Substitutions in a nanobody directed at a bacterial YcfA family protein

The target, a bacterial YcfA family protein: MLQPLTLVVAKTFSGKEVVKILCRDFGFFVVSQKGSHVKLRKIVGRRTLTTVVPLHKELARGTIFGILELAEISEEDFKKFR

The starting nanobody, numbered sequentially rather than by an antibody scheme: EVQLVESGGGLVQAGESLRLSCAASGSTSGIESMGWYRQPPGKQREGVAAIYSSDEAVYAESVKGRFAISKANAKNTVYLQMNSLRPEDTAVYYCKVFRRSVSYWGQGTQVTVSS

In silico complex, binder last:
Amino acid sequence: MLQPLTLVVAKTFSGKEVVKILCRDFGFFVVSQKGSHVKLRKIVGRRTLTTVVPLHKELARGTIFGILELAEISEEDFKKFR
Amino acid sequence: EVQLVESGGGLVQAGESLRLSCAASGSTSGIESMGWYRQPPGKQREGVAAIYSSDEAVYAESVKGRFAISKANAKNTVYLQMNSLRPEDTAVYYCKVFRRSVSYWGQGTQVTVSS
């Protein structure tokens, strides 16, 4: 099986950028930081969404997907913001 | 456009309380959350508390149990009750409204807590 081609330079984010976008554009709120990991929370209706962002200079794409999955944000919507 | 006006800041002694208010005006339908951020001297702006349309609130760990956020929907106003203030709570406090995926900010009110 062929591995999908990924344009890493054009599609990767730092942890700080992800935290900024989640708070600024998606309404998340930083509730704590433990070491290099930032916990964010948002309430939608009666549900609480929680995600954790490592503050690395460059996040692996799989890490970004996991963060966004817990945040219930599509990659397409997320990438509209920088 | 949403306009935000903060009030209630001032100078207090450690252990005392203050209550901040923030009134939103203009295009206020569709507000998803209202909250407070602060910028301590020489530091980046950090979140303090937010209250959502469900009336549920989130707090930064550093203020949990000391600060309480509430809102008056009829006035589009959010309040921050700050109890047991400490010198490290000294900051410019900013109101924030999140509406239709856009963040709106007030101009800030200074809170200074002396030891």
């Amino acid at each position: 099986m062929l591995q999908p081609l990924t344009l890493v330079v054009a599609k990767t984010f730092s942890g700080k950028e992800v935290v900024k976008i989640l708070c600024r554009d998606f309404g998340f709120f930083v509730v704590s930081q433990k070491g290099s990991h930032v916990k964010l929370r948002k309430i939608v209706g009666r549900r609480t969404l929680t995600t954790v962002v490592p503050l690395h200079k460059e996040l692996a794409r799989g890490t970004i997907f996991g963060i966004l999955e817990l945040a219930e944000i599509s990659e397409e919507d997320f990438k509209k913001f920088r | 456009e949403v306009q935000l006006v903060e009030s209630g800041g001032g100078l207090v002694q450690a252990g005392e309380s203050l209550r901040l208010s923030c009134a939103a005006s203009g295009s206020t339908s569709g507000i998803e959350s209202m909250g407070w951020y602060r910028q301590p001297p020489g530091k980046q702006r950090e979140g303090v508390a937010a209250i959502y349309s469900s009336d549920e609130a989130v707090y930064a760990e550093s203020v949990k149990g000391r600060f309480a956020i509430s809102k008056a929907n009829a006035k589009n106003t959010v309040y921050l009750q700050m109890n047991s203030l400490r010198p490290e709570d000294t900051a410019v406090y900013y109101c924030k409204v999140f509406r239709r995926s856009v963040s709106y900010w007030g101009q800030g009110t200074q809170v200074t807590v002396s030891s």

None of these binders was made or assayed; all structures and binding effects are predictions.

With E56G and S103N swapped in, the nanobody ended up a much stronger predicted binder. In CDR2, Glu56 had rested against target Ile43, whereas glycine only grazed it. In CDR3, Asn103 preserved the hydrogen bond that serine had made to the backbone of target Arg24. Elsewhere, binder Ser54 settled against target Gly45, and binder Lys96 lost its hydrogen bond to the backbone of target Cys23. Removing a charge beside a hydrophobic residue may have helped, but neither substitution could be credited alone. This variant became the parent.

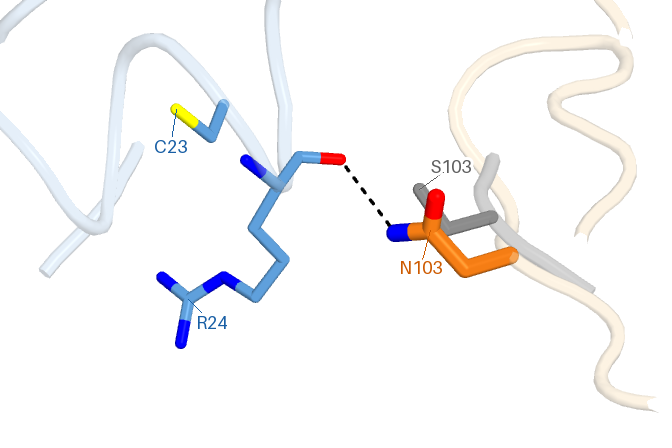
S103N beside target Cys23 and Arg24, with the old side chain in gray, the new one in orange and target residues in blue. These views use one predicted model apiece and draw its polar contacts as dashes; the text follows the consensus of the predictions, so the two can differ.

F98Y was best thought of as a large downgrade to predicted binding. The parent's Phe98, in CDR3, lay across target Asp25, Phe26 and Gly27, where a helix runs into a loop. Tyrosine adds only a hydroxyl, yet the variant could not be placed reliably on the target. The site may have been poorly suited to a polar group at the ring's tip. The parent was retained.

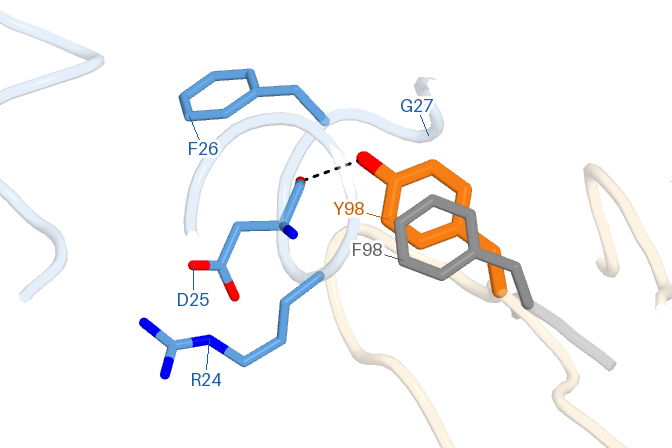
F98Y with target Arg24, Asp25, Phe26 and Gly27.

The variant combining A57T and F98Y was predicted to be far less able to bind. Ala57, in CDR2, had only brushed target Ile43, while Phe98 had covered the helix end. No dependable model of the complex emerged. Because F98Y had been damaging alone, there was no need to blame the threonine, and neither change was kept.

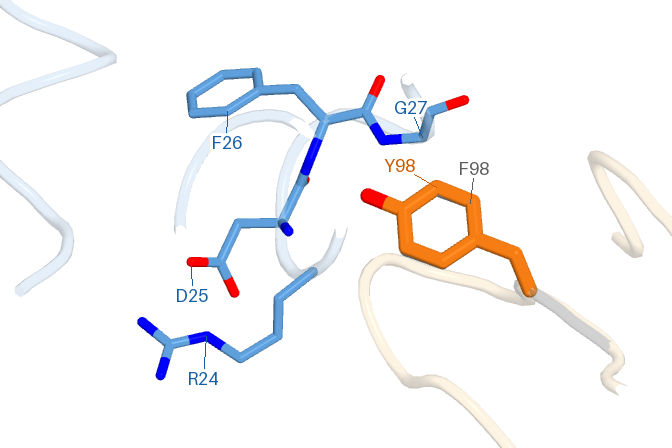
F98Y near target Arg24 to Gly27, with the variant superimposed on the earlier pose.

Y52G was computed to be strongly unfavorable for binding. Tyr52, in CDR2, had hydrogen-bonded to the backbone of target Gly27 and leaned against target Lys42 and Ile43. Glycine kept only faint contact with target Ile43 and Gly45, and the nanobody shifted. Binder Glu32 now touched target Val44 and formed a backbone hydrogen bond with Gly45, while binder Ser33 met target Ile43. However, binder Ser54 lost its hold on target Gly45, and framework Glu61 lost its backbone hydrogen bond to target Val31. The tyrosine, which was retained, appeared to set the orientation of the whole binder.

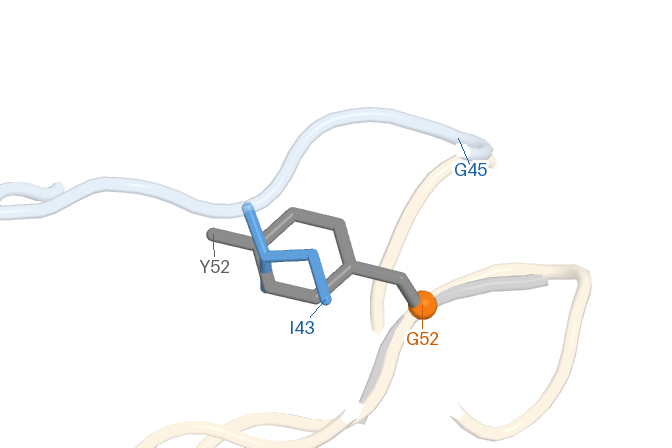
Y52G near target Ile43 and Gly45, with the old binder superimposed on the new pose.

Relative to the parent, A57T alone seemed to leave predicted complex formation about the same. Threonine, like alanine, merely skimmed target Ile43, so its extra methyl and hydroxyl apparently found little to do. This supported F98Y as the cause of the earlier pair's decline. Ala57 stayed.

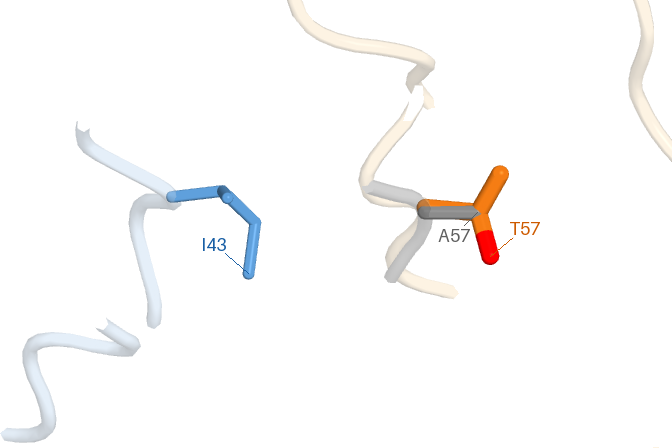
A57T beside target Ile43.

The S33M variant's computed affinity was much higher than the parent's. Ser33, in CDR1, had made no consistent contact with the target, and methionine just reached target Gly27. So light a touch did not explain so large a gain. The long, nonpolar side chain may have filled space near the binder's Tyr52 and Phe98, which both met the same glycine. S33M was carried forward into a new parent.

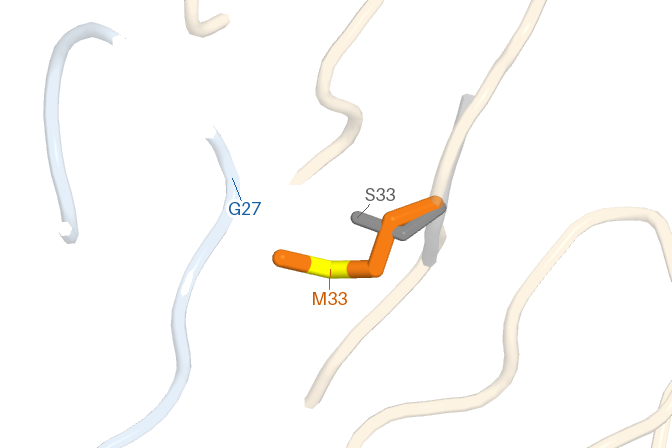
S33M beside target Gly27.

Swapping in Y52D left a much weaker predicted binder, with no trustworthy placement on the target. Aspartate might seem a natural partner for target Lys42, but it is short and lacks the ring that had covered Lys42 and Ile43. It would also normally be unable to donate a hydrogen bond to the backbone at target Gly27. The parent stood.

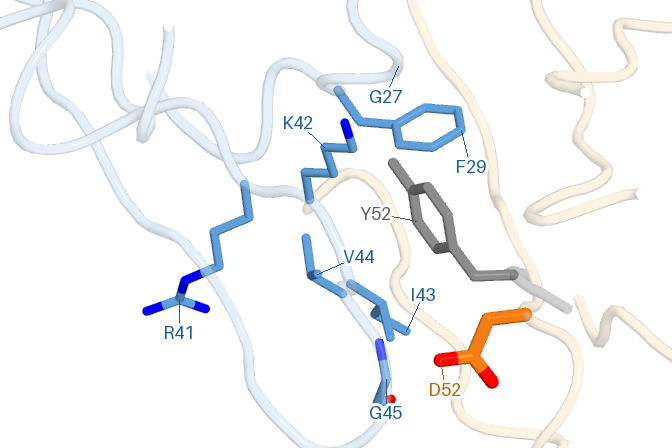
Y52D with target Gly27, Phe29 and Arg41 to Gly45.

Together, A50V and Y52W amounted to a severe downgrade in modelled binding. Ala50, in CDR2, had sat against Phe29 on a target strand, and Tyr52 had bridged target Gly27 and Ile43. Both replacements were larger, and tryptophan lacked the tyrosine hydroxyl. Crowding was plausible, but the complex was too uncertain to show which change mattered. Both were discarded.

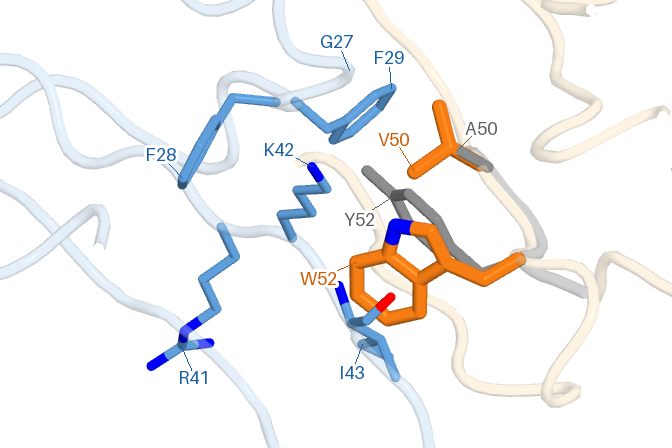
Y52W and A50V near target Gly27 to Phe29 and Arg41 to Ile43, with the variant superimposed on the earlier pose.

The variant carrying Y52L and V58L was expected to be much less able to bind. Val58, in CDR2, had contacted both Phe29 and Ile43 of the target, a hydrophobic pair well suited to a small branched side chain. Leucine kept that chemistry with a different shape, while at position 52 it gave up both ring and hydroxyl. No reliable pose was found, the two effects could not be separated, and the parent was kept.

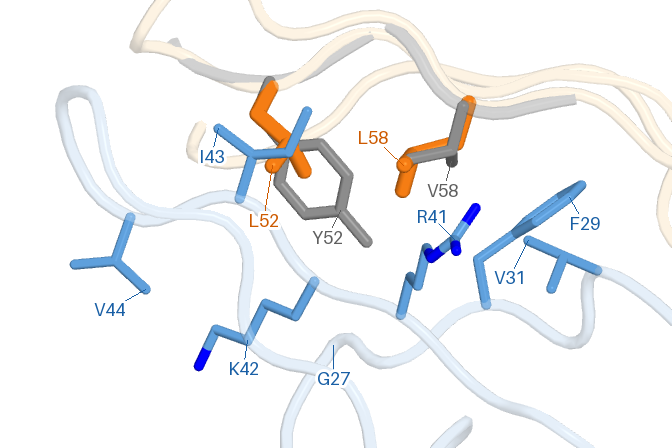
Y52L and V58L near target Gly27, Phe29, Val31 and Arg41 to Val44, with the variant superimposed on the earlier pose.

F98Y, now made in the Met33 parent, was predicted to be highly unfavorable for binding. This time the ring stayed over target Asp25, Phe26 and Gly27 and even added a hydrogen bond to the Asp25 backbone. The contacts therefore did not account for the loss. One possibility was that taking the hydroxyl out of water cost more than the new bond repaid. Phe98 was retained.

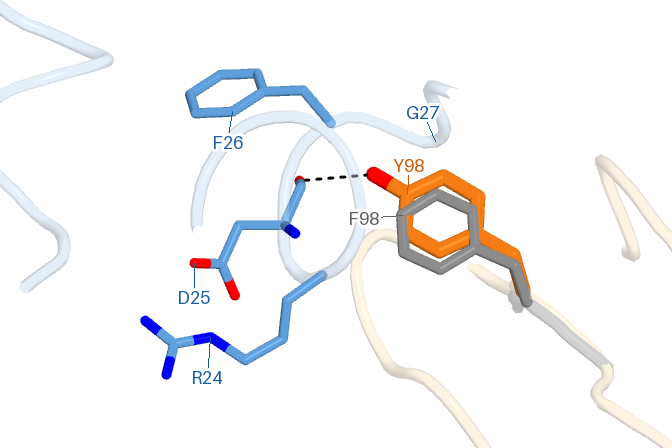
F98Y in the Met33 background, with target Arg24 to Gly27.

Compared with the parent, Y52Q with S101T seemed in the model to strongly disfavor complex formation. Ser101, in CDR3, had been only marginally in contact with target Asp25. Glutamine at position 52 could in principle donate a hydrogen bond, but it offered no broad, rigid face for target Lys42 and Ile43. The variant had no well-defined pose and was dropped; earlier results made Y52Q the likelier cause, without isolating it.

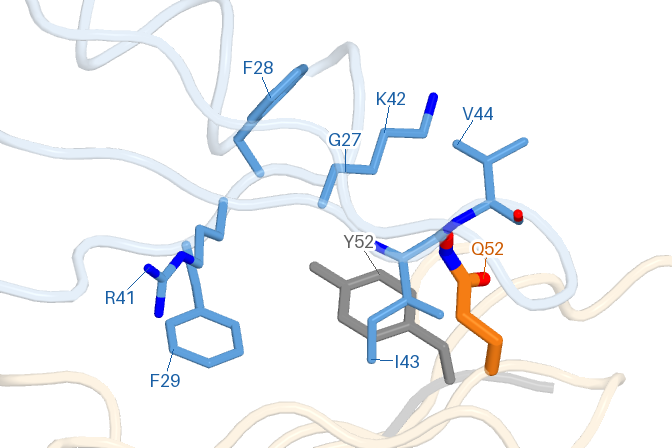
Y52Q with target Gly27 to Phe29 and Arg41 to Val44.

The predicted affinity of the S101G variant was about the same as the parent's. A glancing contact with target Asp25 gave way to an equally slight one with target Arg24. The serine side chain apparently contributed little at this edge of the interface, and the parent was left unchanged.

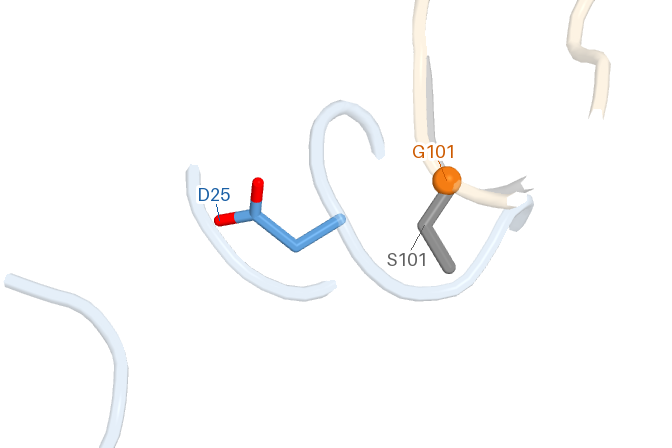
S101G beside target Asp25.

With N103P swapped in, the nanobody became a far weaker binder in the prediction. Asn103 had hydrogen-bonded to the backbone of target Arg24, a residue that proline hardly reached. Carbonyls near the end of a helix often lack partners, and proline has no donor to offer them. Its ring may also have constrained CDR3. Asn103 stayed.

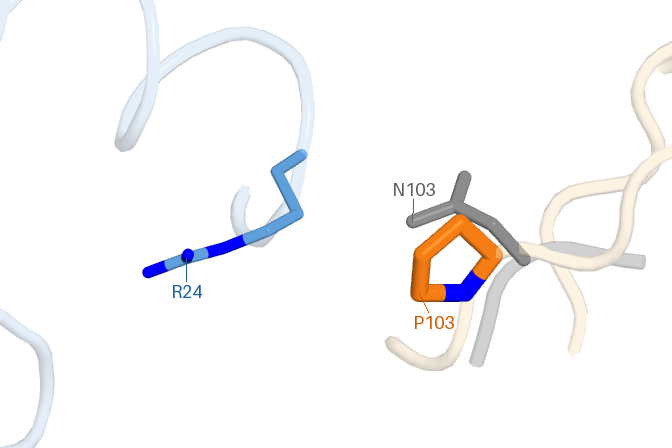
N103P beside target Arg24.

The pairing of S54A and F98Y was a large computed downgrade to binding. Ser54 had nestled against target Gly45 and hydrogen-bonded to its backbone; alanine, lacking the hydroxyl, made no lasting contact. Tyr98 again covered the helix end and bonded to the backbone of target Asp25. Since F98Y was harmful alone, the cost of losing the serine remained unknown. Neither was adopted.

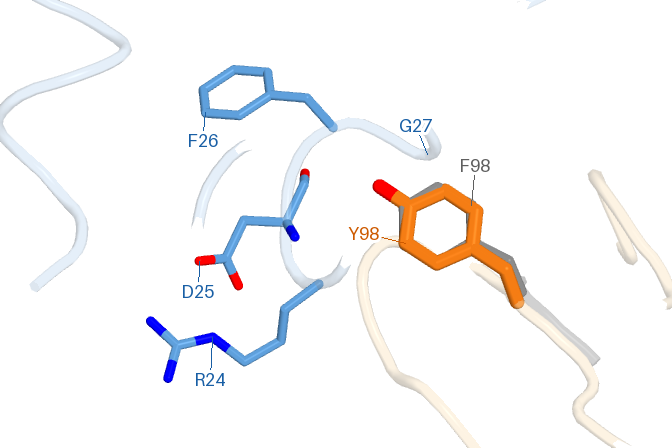
F98Y, from the variant also carrying S54A, with target Arg24 to Gly27.

The A50V and G56W variant was modelled as far less able to bind the target. It enlarged two small CDR2 residues, Ala50 against target Phe29 and Gly56 at the fringe of target Ile43, and no credible pose resulted. Valine may have crowded the phenylalanine, or tryptophan may have overfilled a position that needed glycine's flexibility. Both small residues were kept.

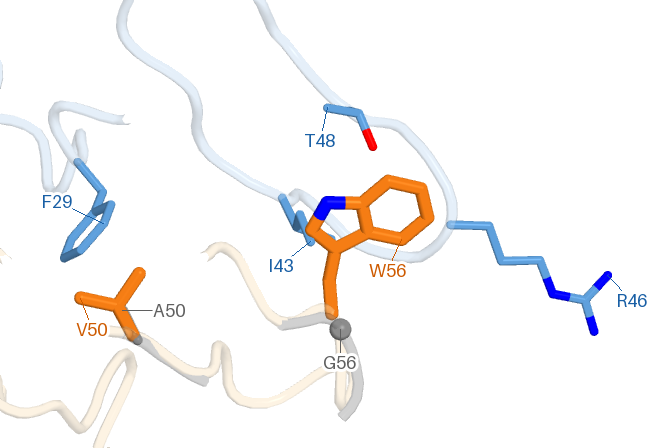
G56W and A50V near target Phe29, Ile43, Arg46 and Thr48, with the variant superimposed on the earlier pose.

F98A combined with N103T was predicted to be very unfavorable for binding. Alanine made none of the ring's contacts with target Asp25, Phe26 and Gly27. Threonine, despite its hydroxyl, lost the hydrogen bond to target Arg24 and only grazed that residue. Both of these CDR3 attachments to the helix were thus given up at once, and the parent remained.

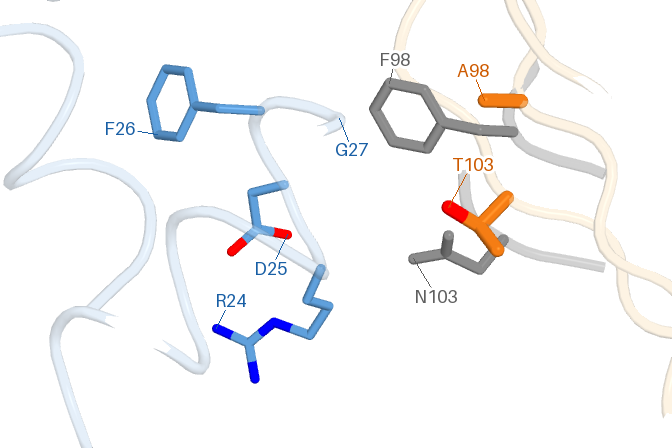
F98A and N103T with target Arg24 to Gly27.

Relative to the parent, F98A alone was computed to disfavor complex formation sharply. Without the ring over target Asp25 to Gly27, the nanobody could not be positioned with confidence. Losing phenylalanine was therefore enough for a large decline even with Asn103 present, probably because a methyl group covered too little surface. The substitution was not kept.

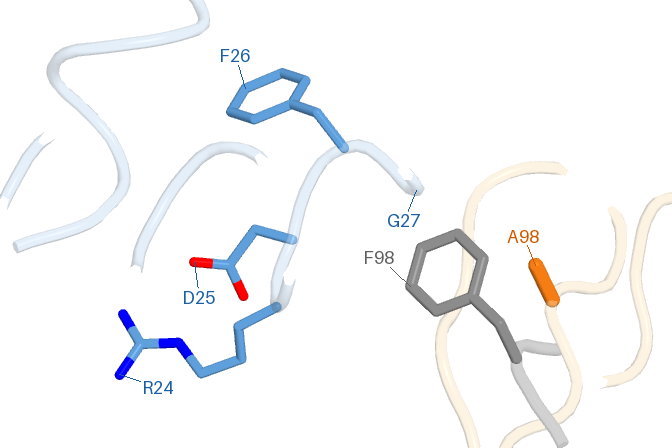
F98A with target Arg24 to Gly27.

The variant with Y52S and G56L had a much lower expected affinity than the parent, and its pose was uncertain. Serine retained a hydroxyl but presumably could neither reach target Gly27 nor cover Lys42 and Ile43 as tyrosine had. Leucine added bulk where Gly56 had scarcely met target Ile43. Their separate effects were unresolved, and both were set aside.

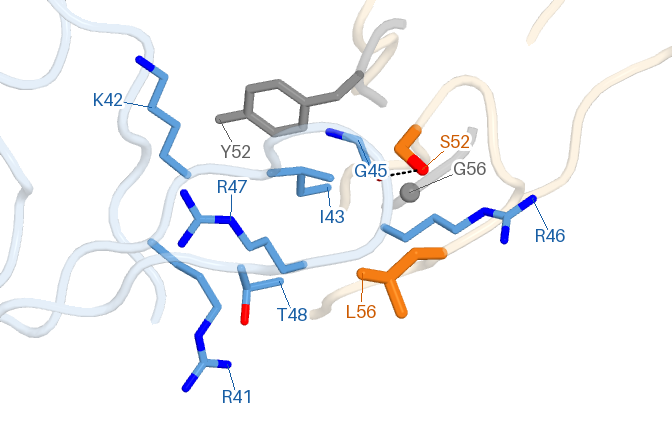
Y52S and G56L with target Arg41 to Ile43 and Gly45 to Thr48.

Swapping in Y52V gave a far weaker predicted binder that lacked a reliable pose. Valine was hydrophobic enough for target Ile43, but it had neither the ring's reach nor a donor for the backbone of target Gly27. Nonpolar character alone seemed insufficient, and Tyr52 was retained.

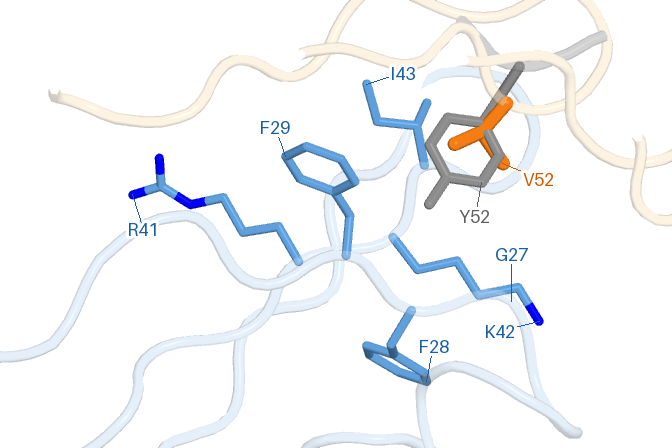
Y52V near target Gly27 to Phe29 and Arg41 to Ile43, with the variant superimposed on the earlier pose.

The best design overall carried S33M, E56G and S103N. It had a confidently modelled interface and was predicted to bind far better than the starting nanobody.

Its sequence: EVQLVESGGGLVQAGESLRLSCAASGSTSGIEMMGWYRQPPGKQREGVAAIYSSDGAVYAESVKGRFAISKANAKNTVYLQMNSLRPEDTAVYYCKVFRRSVNYWGQGTQVTVSS

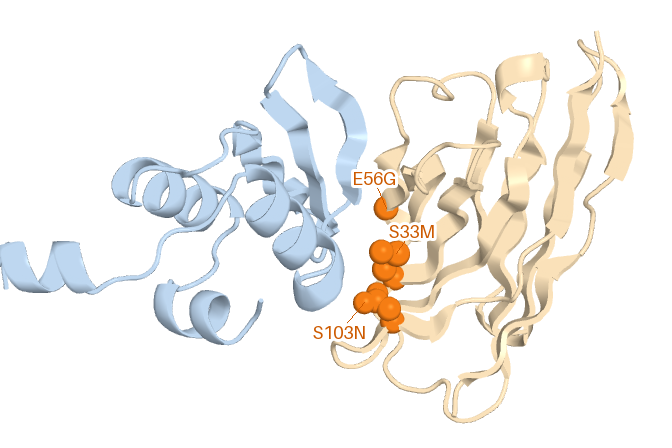
The final complex, with the target in pale blue, the binder in pale orange and side chains that differ from the start as orange spheres.

Against this target, the predictions favored two aromatic anchors on the binder: Tyr52, joining a hydrogen bond at the target's Gly27 backbone to contact with Lys42 and Ile43, and Phe98, covering the helix end with a nonpolar ring. Around them, binder Tyr37, Ala50 and Val58 met target Phe29, while Ser54, Glu61 and Asn103 bonded to the target backbone at Gly45, Val31 and Arg24, respectively. Methionine was preferred to serine at binder position 33, and Gly56 and Asn103 were favored as a pair, whereas the small changes at 57 and 101 made little difference. The predictions argued against replacing Tyr52, shrinking Phe98 or giving it a hydroxyl, and placing proline at 103. Added bulk at 50, 56 and 58 was also suspect, although it was only examined alongside other substitutions.